Researcher: The target is the C-terminal part of a TetR-related tetracycline transcriptional regulator from Syntrophomonadaceae: MDIRAKILLACRDLALTKGFYNLNMDELSRQAGVSKRTVYRYFRSKEEIIGATLDVFMAHMQDAMDSIAATQDTPPDMIAAVMKEIFSHGRFIFNPVTLNDLRVHYPHLWQRIDDFRSERARVMLSTYIERSENRSLQEIDPRILAAVLLASIQAVLNPEFILENNLTFESAANQLSKFLIACLT

The starting design is a 68-residue minibinder: SAKYFLIFLIVFDQMWQEVDNAAVYVSKLEDDDDDDDDEAYDYYKSDDYLEDLFDKFFKIFNDLVKNA

The predicted pose of the binder on its target:
């Protein structure tokens, strides 16, 4: 494992226990098994290290999502395995304390991840539409389709909406998935 | 077919939203000195939260696939 990778892995591991803001360069260098001088040879600041740690995770997540999109008929067991892989590598970011620390102290890095999530949804949907036999869907701007998809999830799988309409989360999710499948196939 | 692909997008987006909402809630706990806040904060900091999160959304994915 190269030194740069050791530094980024140490950052990820420390973030799990104490978040990003309270992480200091002495702890990071000690956890990575390198001198602080060595860390500064690769990175100019703690923020750079955090950004690179997030970039490694986002690249991994992109590769995992691309493997789901590699064929039109990816089996659900394979998708479930990819979900587990994403969760395993993302333990440090699917952590509310870590994510809050990012939102409060490094908001531009939080925005970078949020933008990545939205862009990945758009790209995956575009890939799906491009392969679709439904030519009407191919006439619609994928940016609009993605915006509608994401907005519908937020509107329907919303606790207030579910409670106000005497639904359950499970029934709302099932009905939304059937609706989107009907519209996008 | 690609229906499982759409189910993945729904589940993943909703899981991300749940963690982000919890992060906002954690921010309010840090600003408030209420005596009950420590137990809630400890849960969101814990591996138990992460396990509960993964178990919840993995079950939702499988249920949607079953019903699709």
């Amino acid at each position: 494992m190269d030194i740069r990778a050791k530094i980024l892995l140490a950052c990820r591991d420390l973030a799990l226990t104490k978040g990003f803001y309270n992480l200091n360069m002495d702890e990071l260098s000690r956890q990575a098994g390198v001198s602080k001088r060595t860390v500064y040879r690769y990175f100019r600041s703690k923020e750079e290290i955090i950004g690179a740690t997030l970039d490694v995770f986002m690249a991994h997540m992109q590769d995992a999502m691309d493997s789901i999109a590699a064929t039109q008929d990816t089996p659900p067991d394979m998708i479930a395995a990819v979900m587990k892989e994403i969760f395993s590598h993302g333990r440090f970011i699917f952590n509310p304390v870590t994510l809050n620390d990012l939102r409060v102290h490094y908001p531009h890095l939080w925005q970078r991840i949020d933008d990545f999530r939205s862009e990945r949804a758009r790209v995956m949907l575009s890939t799906y539409i491009e392969r679709s036999e439904n030519r009407s869907l191919q006439e619609i701007d994928p940016r609009i389709l993605a915006a509608v998809l994401l907005a519908s999830i937020q509107a329907v799988l919303n606790p207030e909406f579910i409670l106000e309409n005497n639904l359950t989360f499970e029934s709302a999710a099932n009905q939304l998935s059937k609706f989107l499948i009907a519209c996008l196939t | 077919s690609a229906k499982y692909f759409l189910i993945f997008l729904i589940v993943f987006d909703q899981m991300w939203q749940e963690v982000d909402n919890a992060a906002v809630y954690v921010s309010k706990l840090e600003d408030d000195d209420d005596d009950d806040d420590d137990e809630a904060y400890d849960y969101y900091k814990s591996d138990d939260y992460l396990e509960d999160l993964f178990d919840k959304f993995f079950k939702i994915f499988n249920d949607l696939v079953k019903n699709a």

How does it sit?

Modeller: Binder helix 1 lies along a largely hydrophobic surface that includes target M65, F94, M124 and I181. Helix 2 touches target P96 and V97, while helix 3 covers target M83 and F87. Every structure and every gain, loss or tie described here is computed, not measured.

Researcher: With this design as the baseline, what do the binder substitutions V24A, D38E, A40L and L50F do?

Modeller: V24 touches target R103, L50 meets target R91, F94 and N95, and the others have no steady partner. The variant is predicted to be tolerated. F50 trades N95 for target F87 and A24 loses its contact, suggesting little net change. The baseline stays.

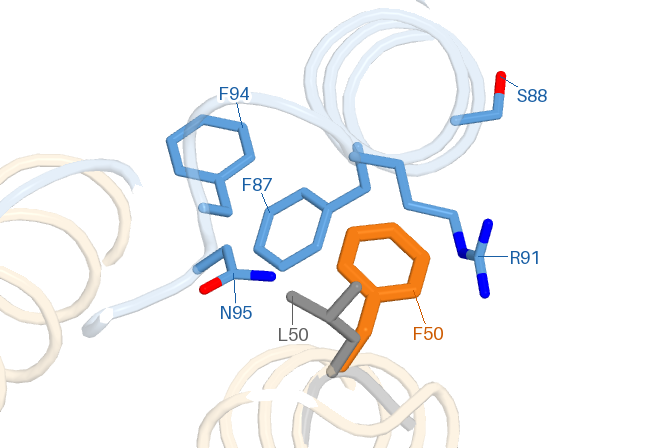
L50F beside target F87, R91 and F94, with the old side chain gray, the new one orange and the target blue. Here and below, any dashes link polar atoms that lie close in one sampled model; the text follows the consensus of the predictions, so the two can differ.

Researcher: What about S1Y and S27T?

Modeller: The S1 backbone hydrogen-bonds to target D73, and S27 grazes target N100 and V104. Predicted affinity falls. Y1 replaces that bond with packing against target Q72 and D73, while T27 bonds to N100. These contacts offer no clear explanation.

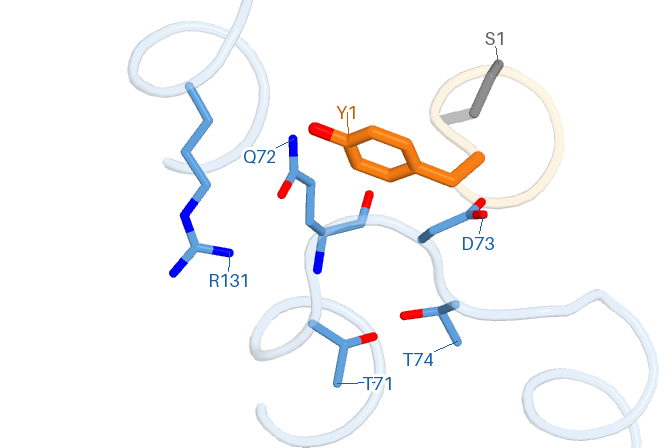
S1Y near target Q72 and D73.

Researcher: And L6D, D13K, M15Q and V65R?

Modeller: L6 rests on target I181 and L184, M15 on target F87 and F94, and V65 on target P76. D13 forms a salt bridge with target R117. Predicted affinity falls sharply, and no reliable pose emerges. Putting polar groups on hydrophobic patches and a positive charge beside R117 could both contribute.

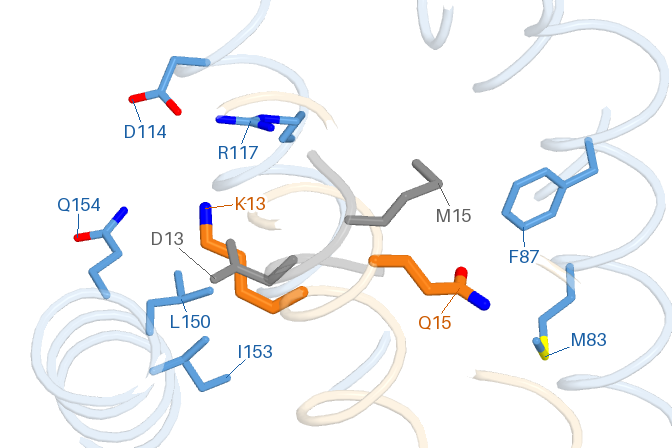
D13K and M15Q with target F87, R117 and I153.

Researcher: How do D13W and K45F fare?

Modeller: Besides its salt bridge, D13 touches target I153, and K45 lies against target V97. Predicted affinity rises, making this the baseline. W13 packs among target M65, R117, R120, A121, M124 and L150 and hydrogen-bonds to the R117 backbone. F45 adds target L16, T17, K18 and N95. The extra buried surface probably outweighs the lost bridge, though either substitution could be responsible.

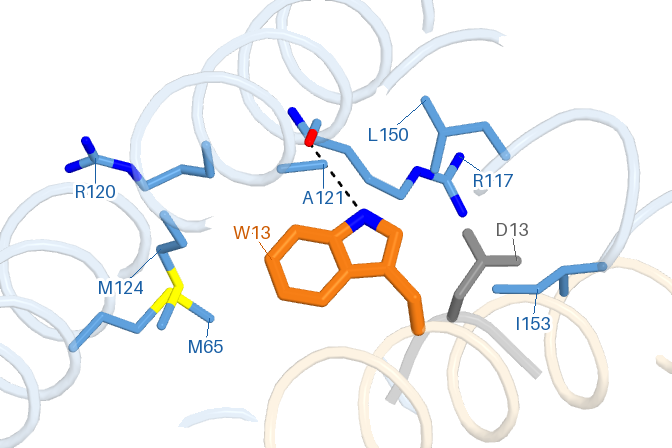
D13W among target M65, R117, M124 and L150.

Researcher: What happens with L6Y, W13F, Y49K and F58R?

Modeller: W13 occupies the pocket just described. L6 contacts target Y128, I181 and L184, Y49 target P96, and F58 target A80 and K84. The combination is predicted to be damaging. Y6 keeps its partners, but F13 loses M65, M124 and the backbone bond, which phenylalanine's ring cannot donate. K49 lets go of P96, and R58 may repel K84.

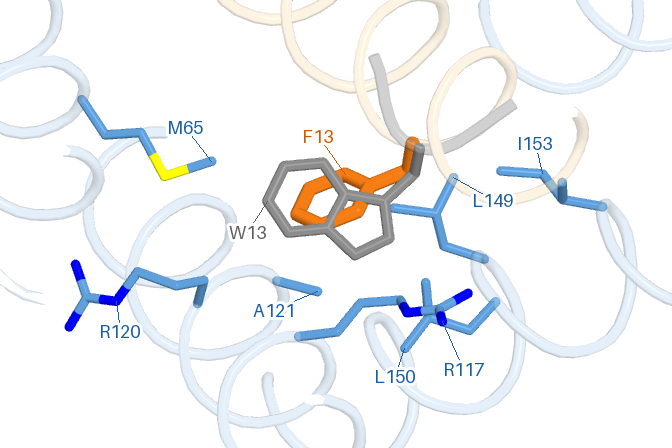
W13F with target M65, R117 and L150.

Researcher: What of V24E and F54M?

Modeller: V24 now only brushes target R103, while F54 sits on target M83, K84 and F87. Predicted affinity holds level, so the baseline stands. E24 remains peripheral, and M54 retains K84 and F87, suggesting that a flexible hydrophobic chain can replace the ring.

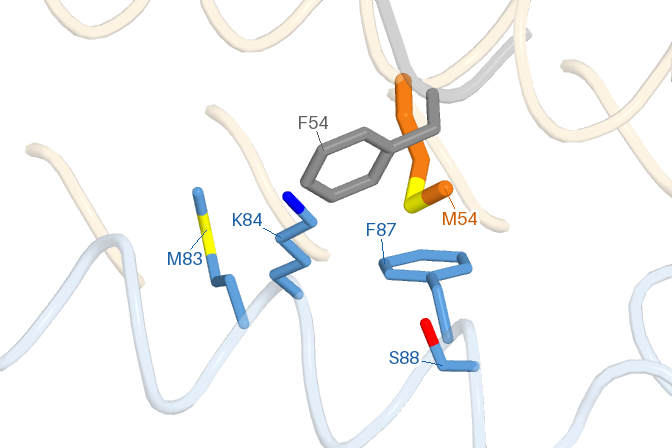
F54M beside target M83, K84 and F87.

Researcher: And I7T, F12M, D47N and E51V?

Modeller: I7 touches target I181, and F12 target M61, M65, I86 and F94. D47 pairs with target R91, while E51 has no steady partner. These are predicted to be tolerated, but are not kept. M12 retains only I86, T7 loosens and V51 grazes target F87. N47 still hydrogen-bonds to R91, and new packing by binder F8 and L50 may offset the losses.

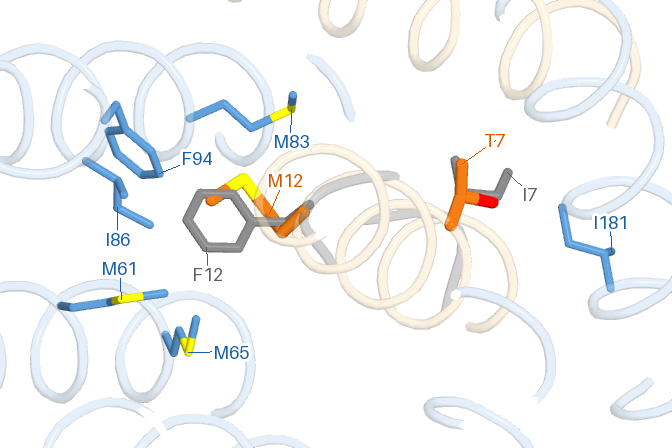
F12M and I7T with target M61, I86, F94 and I181.

Researcher: What do E18Y and E30L do?

Modeller: E18 lies against target F169, and E30 hydrogen-bonds to target N100. There is no clear change in predicted affinity or move from the baseline. Y18 adds target L157 and P159, while L30 loses contact, so the effects may cancel.

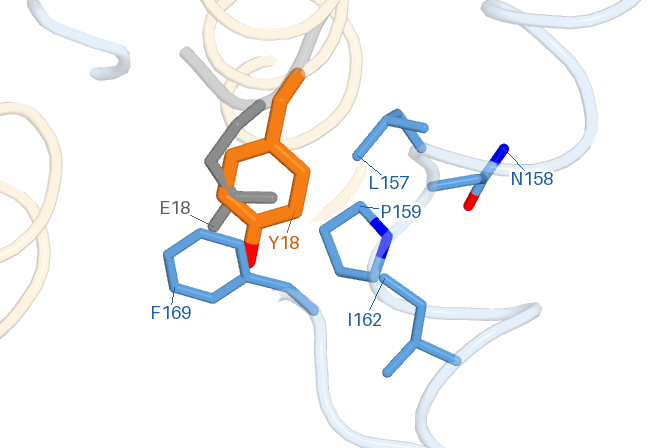
E18Y near target L157, P159 and F169.

Researcher: How about F5Y, L6D, S27T and F61H?

Modeller: F5 nestles among target I68, A69, M124, T127 and Y128. L6 and S27 sit much as before, and F61 covers target I79, A80 and M83. Predicted affinity falls. Y5 and T27 gain hydrogen bonds, but D6 loses target I181 and L184, and H61 slips off I79 and A80. Poorer hydrophobic coverage is a plausible cause.

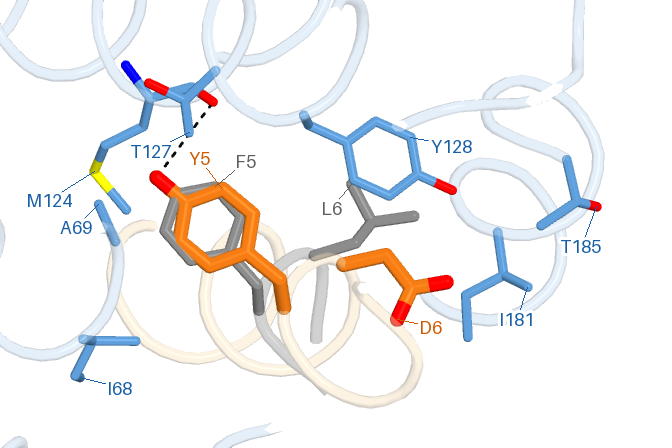
F5Y and L6D with target M124, Y128 and I181.

Researcher: And L53Y with V65L?

Modeller: L53 skims target F87 and F94, and V65 touches target P76. The pair is predicted to be tolerated, without displacing the baseline. Y53 engages both rings and L65 keeps P76, but binder W13 loses its backbone bond and target M124, perhaps cancelling any benefit.

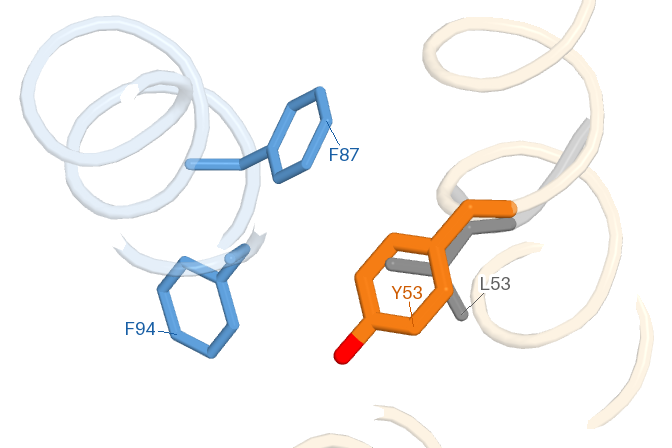
L53Y beside target F87 and F94.

Researcher: What follows from L6P, L9F, D20N and L64F?

Modeller: L6 holds its hydrophobic patch, L9 meets target M124, L125 and L149, D20 pairs with target R117, and L64 touches target S177. This variant is predicted to be damaging. P6, F9 and F64 all find packing partners, but N20 loses the salt bridge, and binder F5 loses target I68, A69 and T127. Proline may distort the start of helix 1.

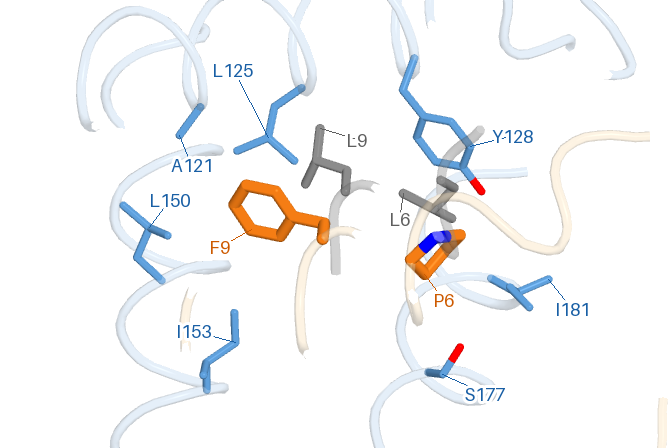
L6P and L9F with target L125, Y128, L150 and I181.

Researcher: What about L9T, V19F, F45L and F61I?

Modeller: V19 contacts target F94, P96 and L99, and F45 spans target L16, T17, K18, N95 and V97. L9 and F61 sit as described. Predicted affinity is about unchanged, and the baseline stays. T9 keeps target L125, I61 keeps target I79 and M83, and F19 meets target F87 and F94. L45 retains only V97, hinting that the wider reach of F45 is dispensable.

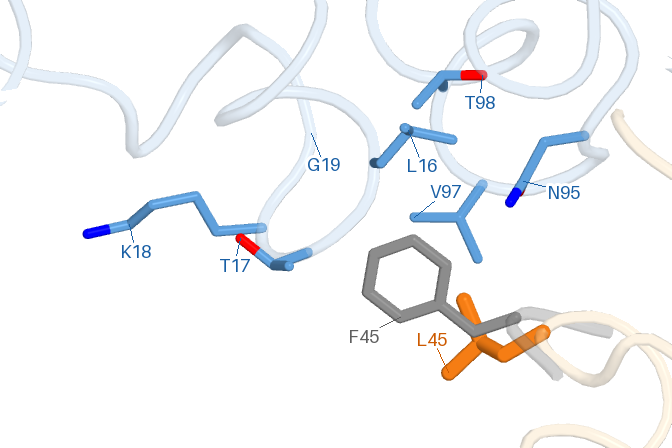
F45L near target T17, N95 and V97.

Researcher: And V19T with F57Q?

Modeller: V19 has those same partners, and F57 leans on target F169. Both together are predicted to be tolerated, though neither is adopted. T19 keeps only target F94, and Q57 hardly reaches F169. A new salt bridge between binder K56 and target E170 may compensate.

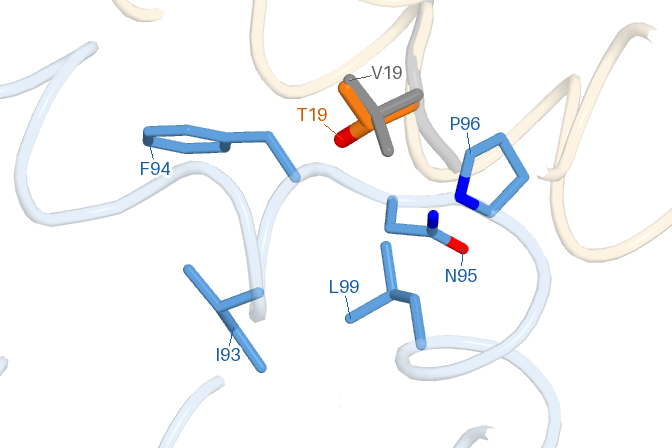
V19T beside target F94, P96 and L99.

Researcher: How do L6N and V65A compare?

Modeller: L6 bridges target Y128, I181 and L184, while V65 rests on target P76. Here predicted affinity falls. N6 hydrogen-bonds to Y128 but gives up the other two, and A65 scarcely reaches P76. The polar bond probably cannot repay the lost packing.

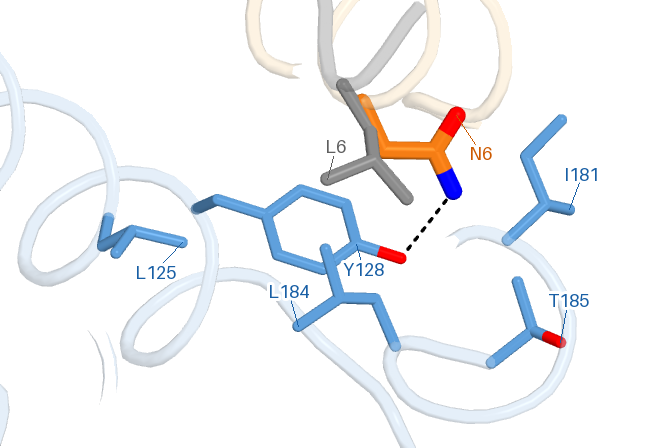
L6N with target Y128, I181 and L184.

Researcher: What of F5L, Q14M, D20W and V24Y?

Modeller: F5, D20 and V24 sit as before. Q14 touches target I153, L157 and A173 and hydrogen-bonds to target S177. The set is predicted to be neutral, leaving the baseline in place. L5 loses only target I68, and M14 keeps the packing without the bond. W20 and Y24 both reach target W110, possibly making up for the lost R117 salt bridge.

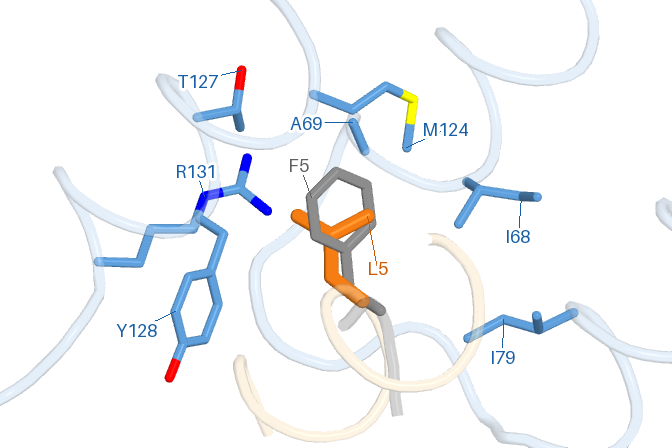
F5L among target I68, A69, M124 and Y128.

Researcher: And Q14T, S27Q, F45K and F54M?

Modeller: Q14, F45 and F54 have the partners already described, and S27 lightly touches target N100, R103 and V104. The variant is predicted to be advantageous and becomes the baseline. T14 preserves its hydrophobic contacts, while the longer Q27 packs against and hydrogen-bonds to N100. The restored K45 touches target V97 and bonds through its backbone to target N95, and M54 keeps target K84 and F87. Q27 may help, but no substitution is isolated.

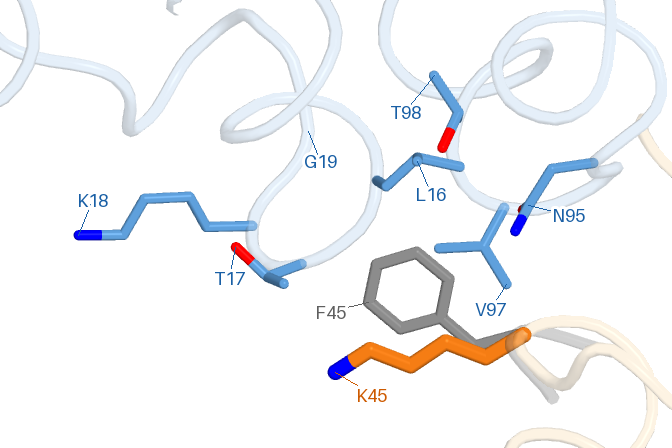
F45K near target T17, N95 and V97.

Researcher: Which design comes out best overall?

Modeller: That one, with a confidently modelled interface and higher predicted affinity than the start. It carries D13W, Q14T, S27Q and F54M: SAKYFLIFLIVFWTMWQEVDNAAVYVQKLEDDDDDDDDEAYDYYKSDDYLEDLMDKFFKIFNDLVKNA

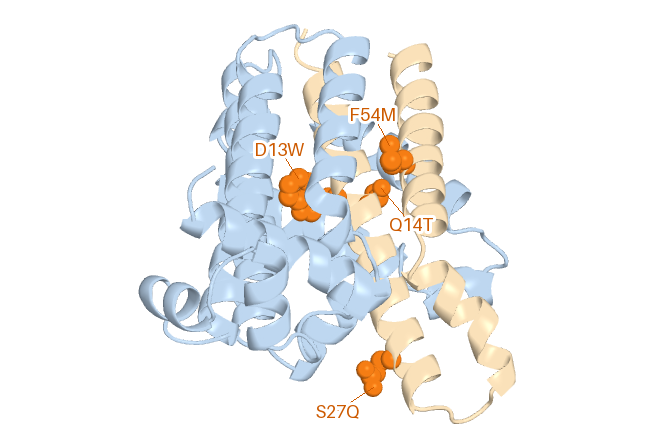
The final complex, with the target pale blue, the binder pale orange and side chains that differ from the start as orange spheres.

Researcher: So what does this target want from a binder?

Modeller: The predictions favor a hydrophobic face on helix 1, built around binder positions 5, 6, 8, 12 and 13. Tryptophan at 13 fills the pocket by target R117 and M124, and it stays through both improvements while F45 does not. Leucine suits position 6: every variant replacing it fares worse, though always alongside other substitutions.

On helix 3, the predictions favor hydrophobic side chains at binder 54, 58, 61 and 65, covering the target from P76 to F87. At the rim, the best design pairs binder Q27 and E30 with target N100, and binder D20 and D47 with target R117 and R91. The things to avoid appear to be polar residues or proline at binder 6, and positive charges facing target R117 or K84.